The starting design is a 67-residue minibinder, mostly helical with one short strand, and the prediction finds no settled place for it on its target, a carbonic anhydrase from Clostridia. Every structure here is computed, and every effect on binding comes from a model's assessment of the interface rather than from measurement.

The target, possibly one domain of the enzyme: MSRCHACVLTCMDYRIQYPVSRWLENKGLKENYDYIALPGASRNFLSEGKVAMIETSIRLHQIKEVYLIHHEDCGAYGLGNLPVEEQLKRQEEDMRQAAQVIKARYPHLVIHLVFVHLDGSILEV

The starting binder, which is the current lead as we begin: SILSRLSPQDRRAFEIAYRLYRERGRIPSTYEIAVALARDGRSRAQDGTVRRADAEAIRRLLEEAVR

Computed backbone of the complex, before any changes:
């Protein structure tokens, strides 16, 4: 049975793909995570059916951790003209709602909420 | 002093938070501190991560220091 350690739900935005990949490698996850890239990452988690993709990763690969990765100037939110702190505050609401859904169904999973700045620096929320 | 008991990383983090306090004339939010720490590469030496809980702890120290 195939196994990997983590499932990553991130935004499709091309500007963060390398910083996210590099950060995950630095955490020791190279070649050890499923990768799901969707507009707005965990935004509208239930209404856009994104939970099913996480559940596929759980079923197929017995993952232990989930990473929900959002970023500065996300086009799905359209808040890029606001201070970065306000962008984070809005996106954190969605990340926490998605995490609650996941945790209610899979209480054993460790869930990380992550925010990527355009300069590549990364905050775990 | 509070600073004499902090690790070098926590000292740097507190300095960043105190600078924000001086610039803004109010105690910065945990979000404002977290963002500033994330942009300061020196505070994330181990795995490259800044955590919100760390920013919250620094905010509490700042509150105590300026009381």
């Amino acid at each position: 049975m195939s196994r990997c350690h983590a499932c990553v739900l991130t935004c499709m935005d091309y500007r963060i793909q390398y910083p996210v990949s590099r950060w995950l490698e630095n955490k020791g996850l190279k070649e050890n995570y499923d990768y799901i890239a969707l507009p707005g990452a965990s935004r509208n988690f239930l209404s856009e059916g994104k939970v099913a993709m996480i559940e596929t990763s759980i079923r197929l690969h017995q993952i232990k951790e989930v990473y929900l990765i959002h970023h500065e100037d996300c086009g799905a939110y359209g808040l890029g003209n606001l201070p970065v702190e306000e962008q984070l505050k809005r996106q954190e609401e969605d990340m926490r709602q998605a995490a609650q859904v996941i945790k209610a169904r899979y209480p054993h999973l460790v869930i990380h909420l992550v925010f990527v700045h355009l300069d590549g620096s990364i905050l775990e929320v | 002093s509070i600073l004499s008991r902090l690790s070098p990383q926590d000292r740097r983090a507190f300095e960043i938070a105190y600078r924000l306090y001086r610039e803004r004339g109010r105690i910065p939010s945990t979000y404002e501190i977290a963002v500033a720490l994330a942009r300061d590469g020196r505070s994330r030496a181990q795995d490259g991560t800044v955590r919100r809980a760390d920013a919250e702890a620094i905010r509490r120290l700042l509150e105590e220091a300026v009381r």

True or false: with R52N, in its third helix, the binder is predicted to bind less well than the current lead? True, and the edit is dropped. A long, positive side chain becomes a short, neutral one, but neither design has a reliable placement, so contacts cannot explain the decline.

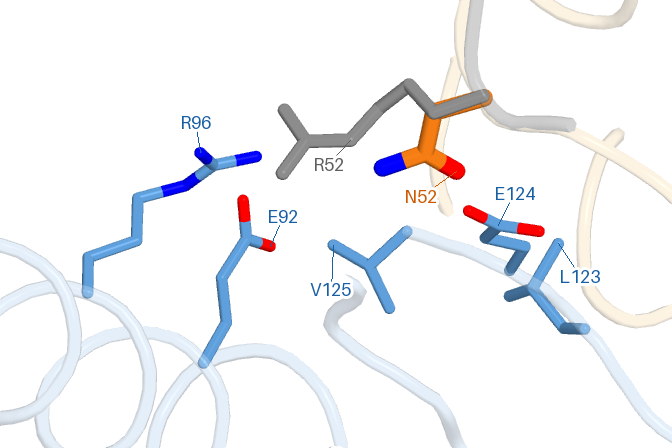
R52N is shown near target Glu92, Arg96 and Glu124, with the old side chain gray, the new one orange and target residues blue. These views use one predicted model apiece and draw its polar contacts as dashes; the text counts only contacts that most of the models share.

Is it true, as a colleague thinks, that Y31D and V35R in the second helix, with G48W in a loop, weaken predicted binding? Yes, and the current lead stays. The edits add two charges and replace a flexible glycine with a bulky ring. With the docking still uncertain, none can be singled out.

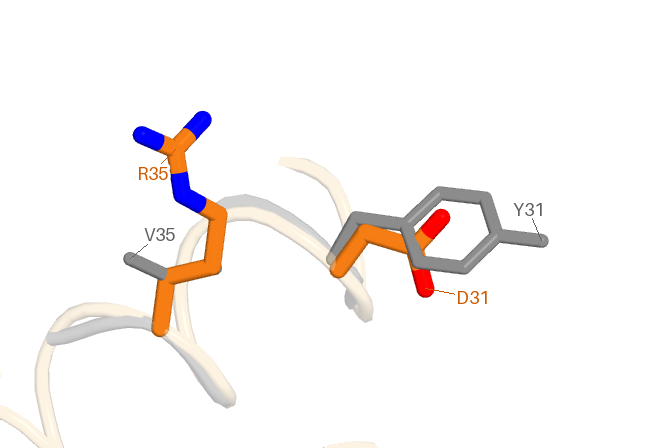
Y31D and V35R are shown with the old binder laid onto the new pose and no target residue close enough to draw.

Does the design with R39G in the second helix and R51V in the strand retain less predicted affinity than the current lead? Yes, it retains less, so both arginines stay. This design also fails to settle on the target, leaving no contacts to interpret.

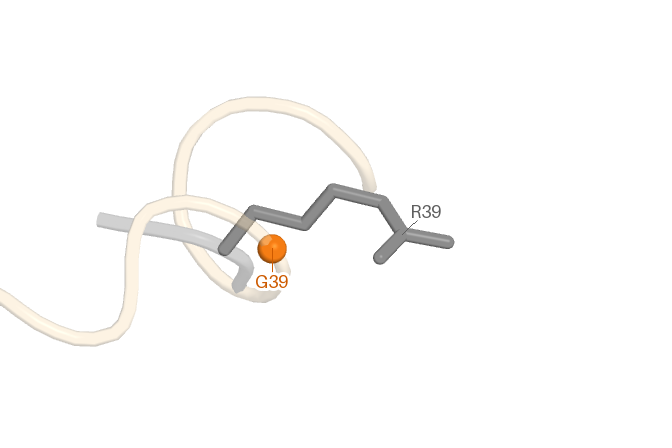
R39G is shown with the old binder overlaid on the new pose and no target residue nearby.

Would you keep or drop a design with the loop edits I27F and A45G, plus V35Q in the second helix? Keep it; predicted binding improves, and it becomes the current lead. The binder now takes a definite position, yet its Phe27 and Gly45 make no lasting target contact, and its Gln35 only grazes target His117. The benefit may come through the binder's own shape, though this design cannot tell us which edit supplies it.

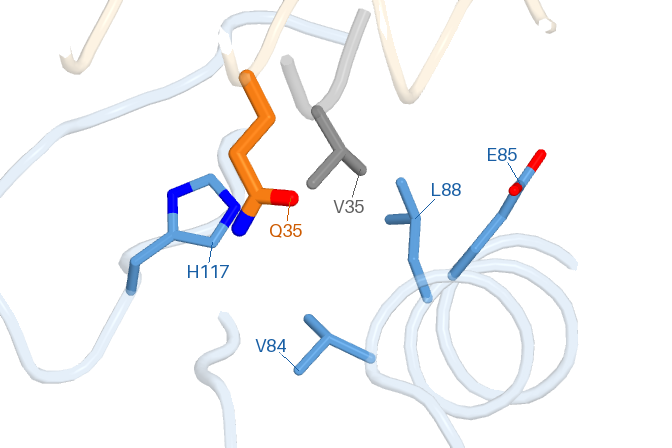
V35Q is shown with target Val84, Glu85, Leu88 and His117.

True or false: with T49F and R51F in the strand and R52D just beyond it, modelled binding falls below that of the current lead? True, by a wide margin, so we discard them. Binder Thr49 had hydrogen-bonded to target Trp23, while binder Arg51 brushed target Leu123 and Glu124. Binder Arg52 had formed a salt bridge with target Glu92 and a backbone hydrogen bond with target Glu124. Now no reliable placement remains. An aspartate could repel Glu92, even with the target's positive Arg96 nearby, but any of the three edits may contribute.

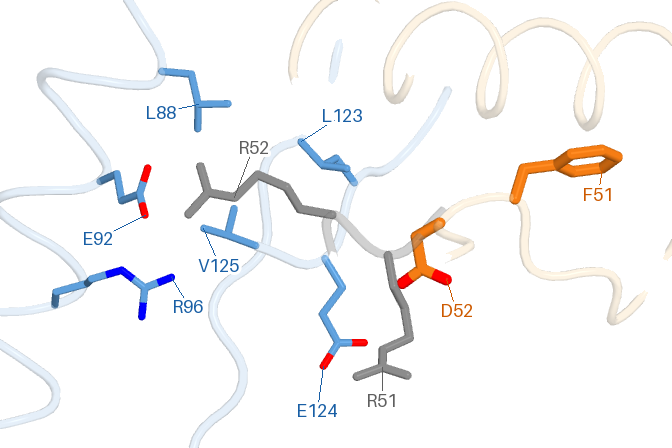
R52D and R51F are laid onto the earlier pose, near target Glu92, Arg96, Leu123 and Glu124.

Is my colleague justified in expecting T49K alone to bind more poorly than the current lead? Yes, the prediction is far poorer, and the edit is dropped. The binder loses its defined position, including the hydrogen bond from Thr49 to target Trp23 and its packing against target Glu124. Threonine's branched side chain suits a strand and holds a hydroxyl close to the backbone. A long, flexible lysine probably cannot reproduce that fit, even beside a glutamate.

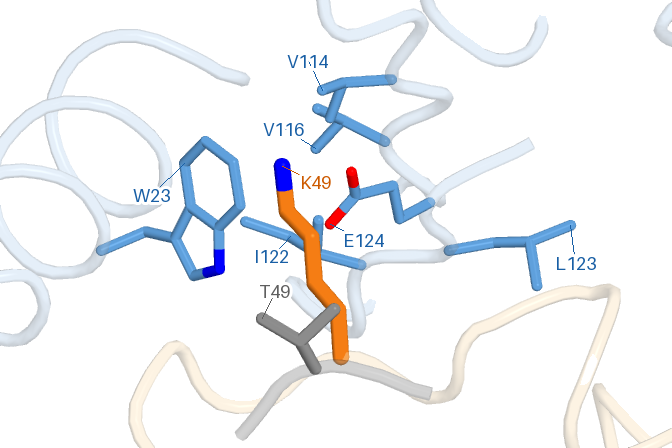
T49K is laid onto the earlier pose, with target residues including Trp23, Ile122 and Glu124.

Does the design with Y31F and Q35Y, both in the second helix, hold less computed affinity than the current lead? Yes, much less, and it is set aside. Binder Tyr31 had rested against target Val84, Glu85, Leu88 and His117, hydrogen-bonding to that histidine, which binder Gln35 only skimmed. After the edits, the docking is uncertain. Losing the tyrosine hydroxyl is a plausible cause, as is crowding by the new ring at position 35.

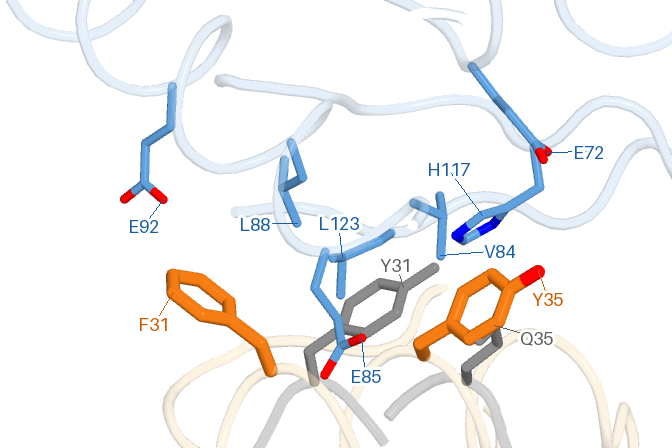
Y31F and Q35Y are shown with target residues including Glu85, Leu88, His117 and Leu123.

Would you keep or drop Y31F combined with the loop edits S29D and D47N? Drop it; predicted binding suffers badly, and no clear pose survives. Binder Ser29 had hydrogen-bonded to target Glu85, which an aspartate might repel. Binder Asp47 had made a salt bridge with target Lys27, which neutral asparagine cannot do. With the Tyr31 hydroxyl also gone, there are three possible causes.

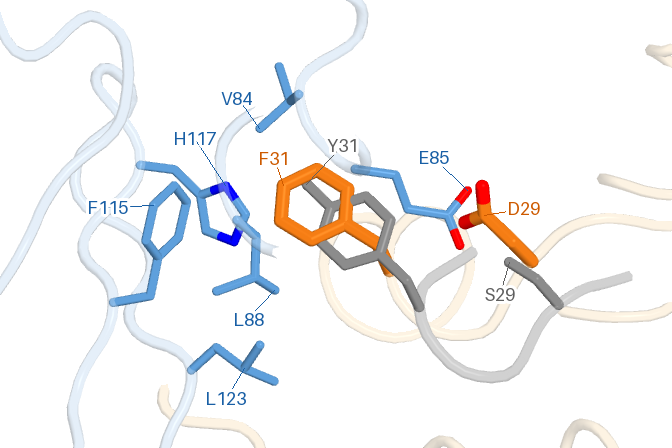
Y31F and S29D are shown near target Val84, Glu85, Leu88 and His117.

True or false: with Q35V, which restores the original valine in the second helix, the binder is predicted to bind less well than the current lead? False; modelled binding improves, and this becomes the current lead. Valine touches target His117 as lightly as glutamine did, but may let the helix sit differently. Binder Ala34 now meets target Leu123, and binder Arg42 reaches target Gly120 and the backbone of Asp119. Meanwhile, binder Ser29 loses its bond to target Glu85, and binder Asp47 leaves target Lys27. Only I27F and A45G now differ from the start, so improving on it does not require V35Q.

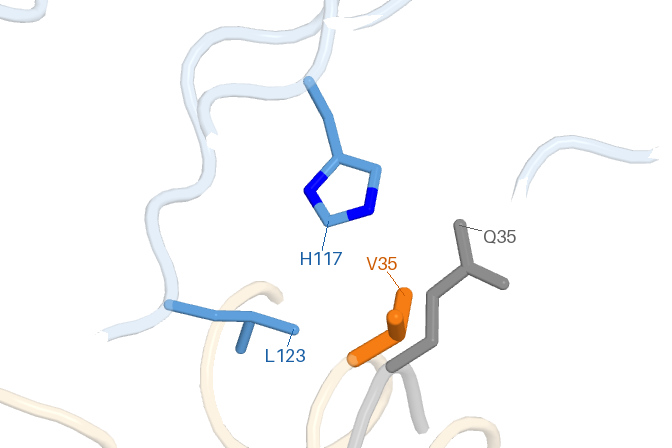
Q35V is shown with target His117 and Leu123.

Would you agree with a colleague that R42L, in the second helix, weakens predicted binding? You should, as the loss is large, and arginine stays. Binder Arg42 had hydrogen-bonded to the backbone of target Asp119 and lain against target Gly120 and Ser121, whereas leucine finds no regular partner. Other contacts shift too, with binder Val50 losing its packing against target Leu123. Arginine's reach and polar tip seem to outweigh any repulsion from nearby target Arg22.

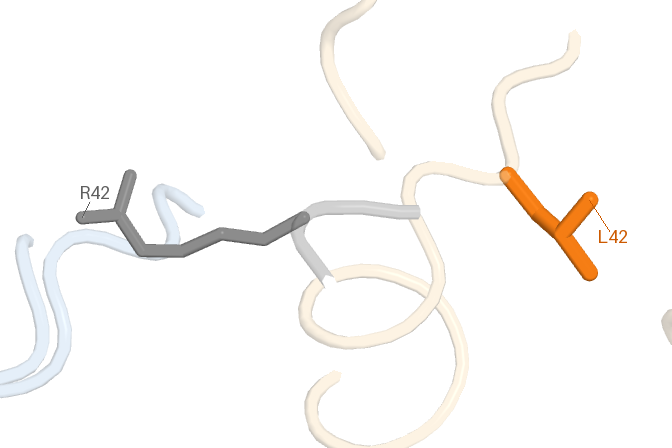
R42L is shown with the old binder laid onto the new pose and no target residue within drawing range.

Do A55V and V66L, in the third helix, leave less predicted affinity than the current lead has? Yes, far less, so neither is kept. Neither original residue had a steady hold on the target, yet the binder's placement becomes unreliable. Larger side chains might disturb its own packing, but the contacts give no answer.

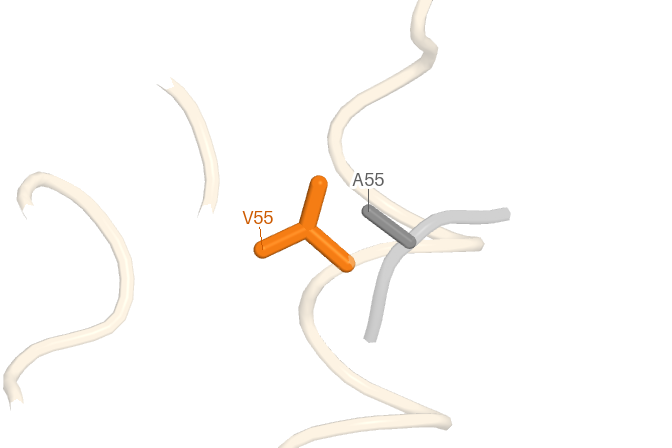
A55V is shown with no target residue close enough to draw.

Would you keep or drop Y31S, in the second helix? Drop it; computed binding falls steeply, and the binder has no dependable pose. In the current lead, Tyr31 lies against target Glu85, Leu88, His117 and Leu123 and hydrogen-bonds to the histidine. Serine also has a hydroxyl, but is probably too short to deliver it there or to fill the ring's space.

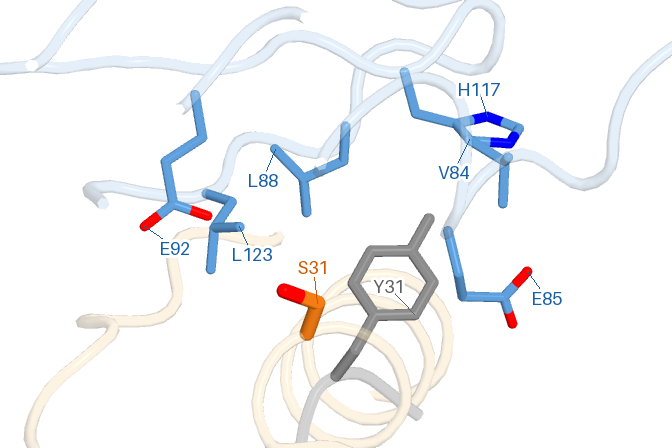
Y31S is shown with target residues including Glu85, Leu88, His117 and Leu123.

True or false: with A53R, in the third helix, predicted binding no longer matches that of the current lead? True, the prediction is weaker, and the current lead stands. Neither side chain engages the target consistently. Elsewhere, binder Arg42 loses its hydrogen bond to target Asp119 and its contact with Gly120, and binder Asp47 loses a salt bridge with target Arg22, suggesting an indirect effect.

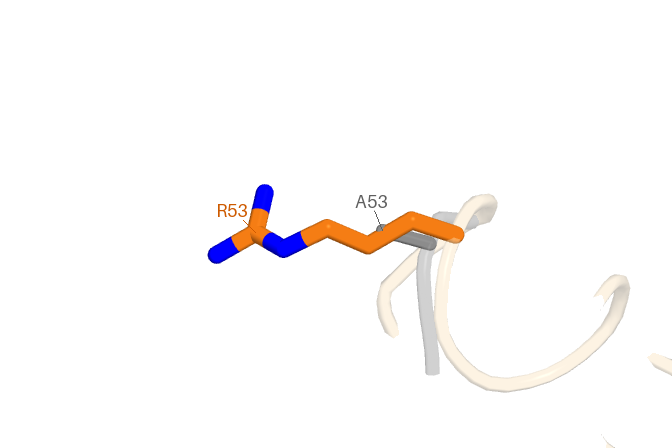
A53R is shown without any nearby target residue.

Is it true, as my colleague suspects, that pairing A53R with G41L in the second helix gives poorer modelled binding than the current lead? No, it is predicted to bind far more strongly, and both edits are carried forward. Neither position has steady target contact before or after. However, binder Gly48 gains a backbone hydrogen bond with target Ile122, binder Ser29 regains its bond to target Glu85, and binder Arg42 rests against target Asp119 instead of Gly120. Binder Ala34 leaves target Leu123, and binder Arg39 loses a salt bridge with target Asp119.

Since A53R alone does harm, adding G41L makes the difference, perhaps because leucine supports a helix better than glycine. Whether it would work without A53R is untested.

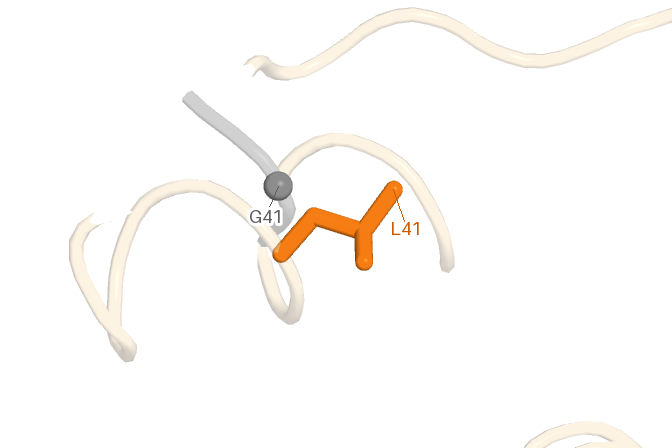
G41L is shown with no target residue near enough to appear.

Does Y31F on its own retain less predicted affinity than the current lead? Yes, far less, so tyrosine stays. Binder Tyr31 had contacted target Val84, Glu85, Leu88, His117 and Leu123, while the edited binder has no trustworthy placement. Only the hydroxyl is removed, which points to its hydrogen bond with His117. Taken with Y31S, this suggests that the site needs ring and hydroxyl together.

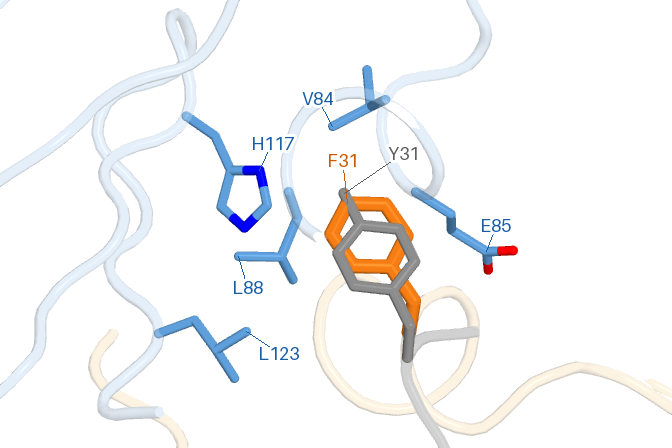
Y31F is shown with target Val84, Glu85, Leu88, His117 and Leu123.

Would you keep or drop D47I in the loop together with R52K in the third helix? Drop them; predicted binding suffers greatly. Binder Ile47 actually touches more than aspartate did, lying against target Arg22, Trp23 and Asn26 and bonding to Asn26 through its backbone. Binder Lys52 keeps the salt bridge with target Glu92 and the backbone bond with Glu124, but lacks arginine's packing against target Leu123 and Val125. The hydrogen bonds from binder Ser29 and Gly48 also disappear. Charge alone may be insufficient at position 52, although the isoleucine could equally be displacing the loop.

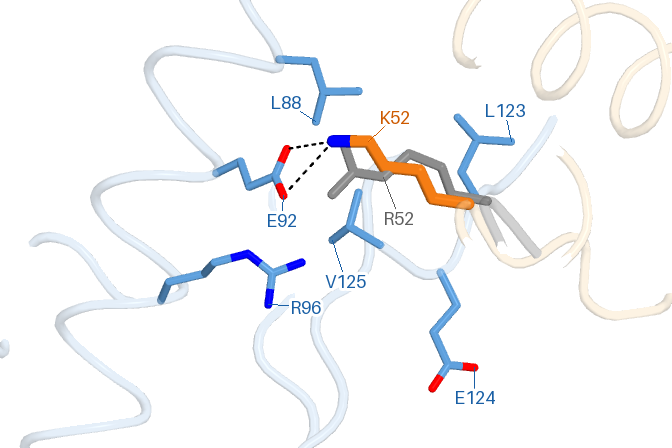
R52K is shown with target residues including Glu92, Leu123, Glu124 and Val125.

The best design overall carries I27F, G41L, A45G and A53R, and is predicted to bind far better than the start: SILSRLSPQDRRAFEIAYRLYRERGRFPSTYEIAVALARDLRSRGQDGTVRRRDAEAIRRLLEEAVR

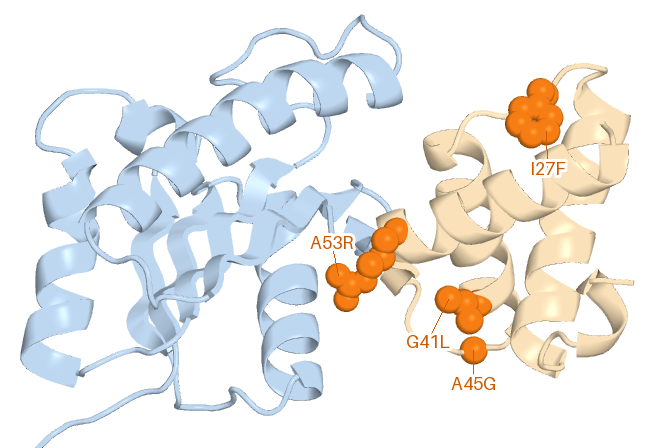
The whole final complex is shown with the target pale blue, the binder pale orange and side chains that differ from the start as orange spheres.

The predictions favor a binder that pairs with the target's last strand, using the backbone of binder Gly48, Val50 and Arg52 to hydrogen-bond with target Ile122 and Glu124. Along this stretch, they favor a compact, hydroxyl-bearing threonine at 49 for target Trp23, and an arginine at 52 that both pairs with target Glu92 and covers Leu123 and Val125. Binder Val50 and Arg51 add packing against target Leu123 and Glu124, respectively. From the second helix, the predictions favor tyrosine at 31, with its ring against the patch around target Leu88 and its hydroxyl at His117, and a long, polar arginine at 42 reaching target Asp119. Nearby, the binder's small, neutral Ser29 bonds to target Glu85.

The edits that the predictions most clearly warn against are removing the ring or hydroxyl at binder position 31, placing lysine at 49 and placing leucine at 42. All four retained edits lack steady target contact, so the computed gains appear to come from how the binder presents the contact residues it already has.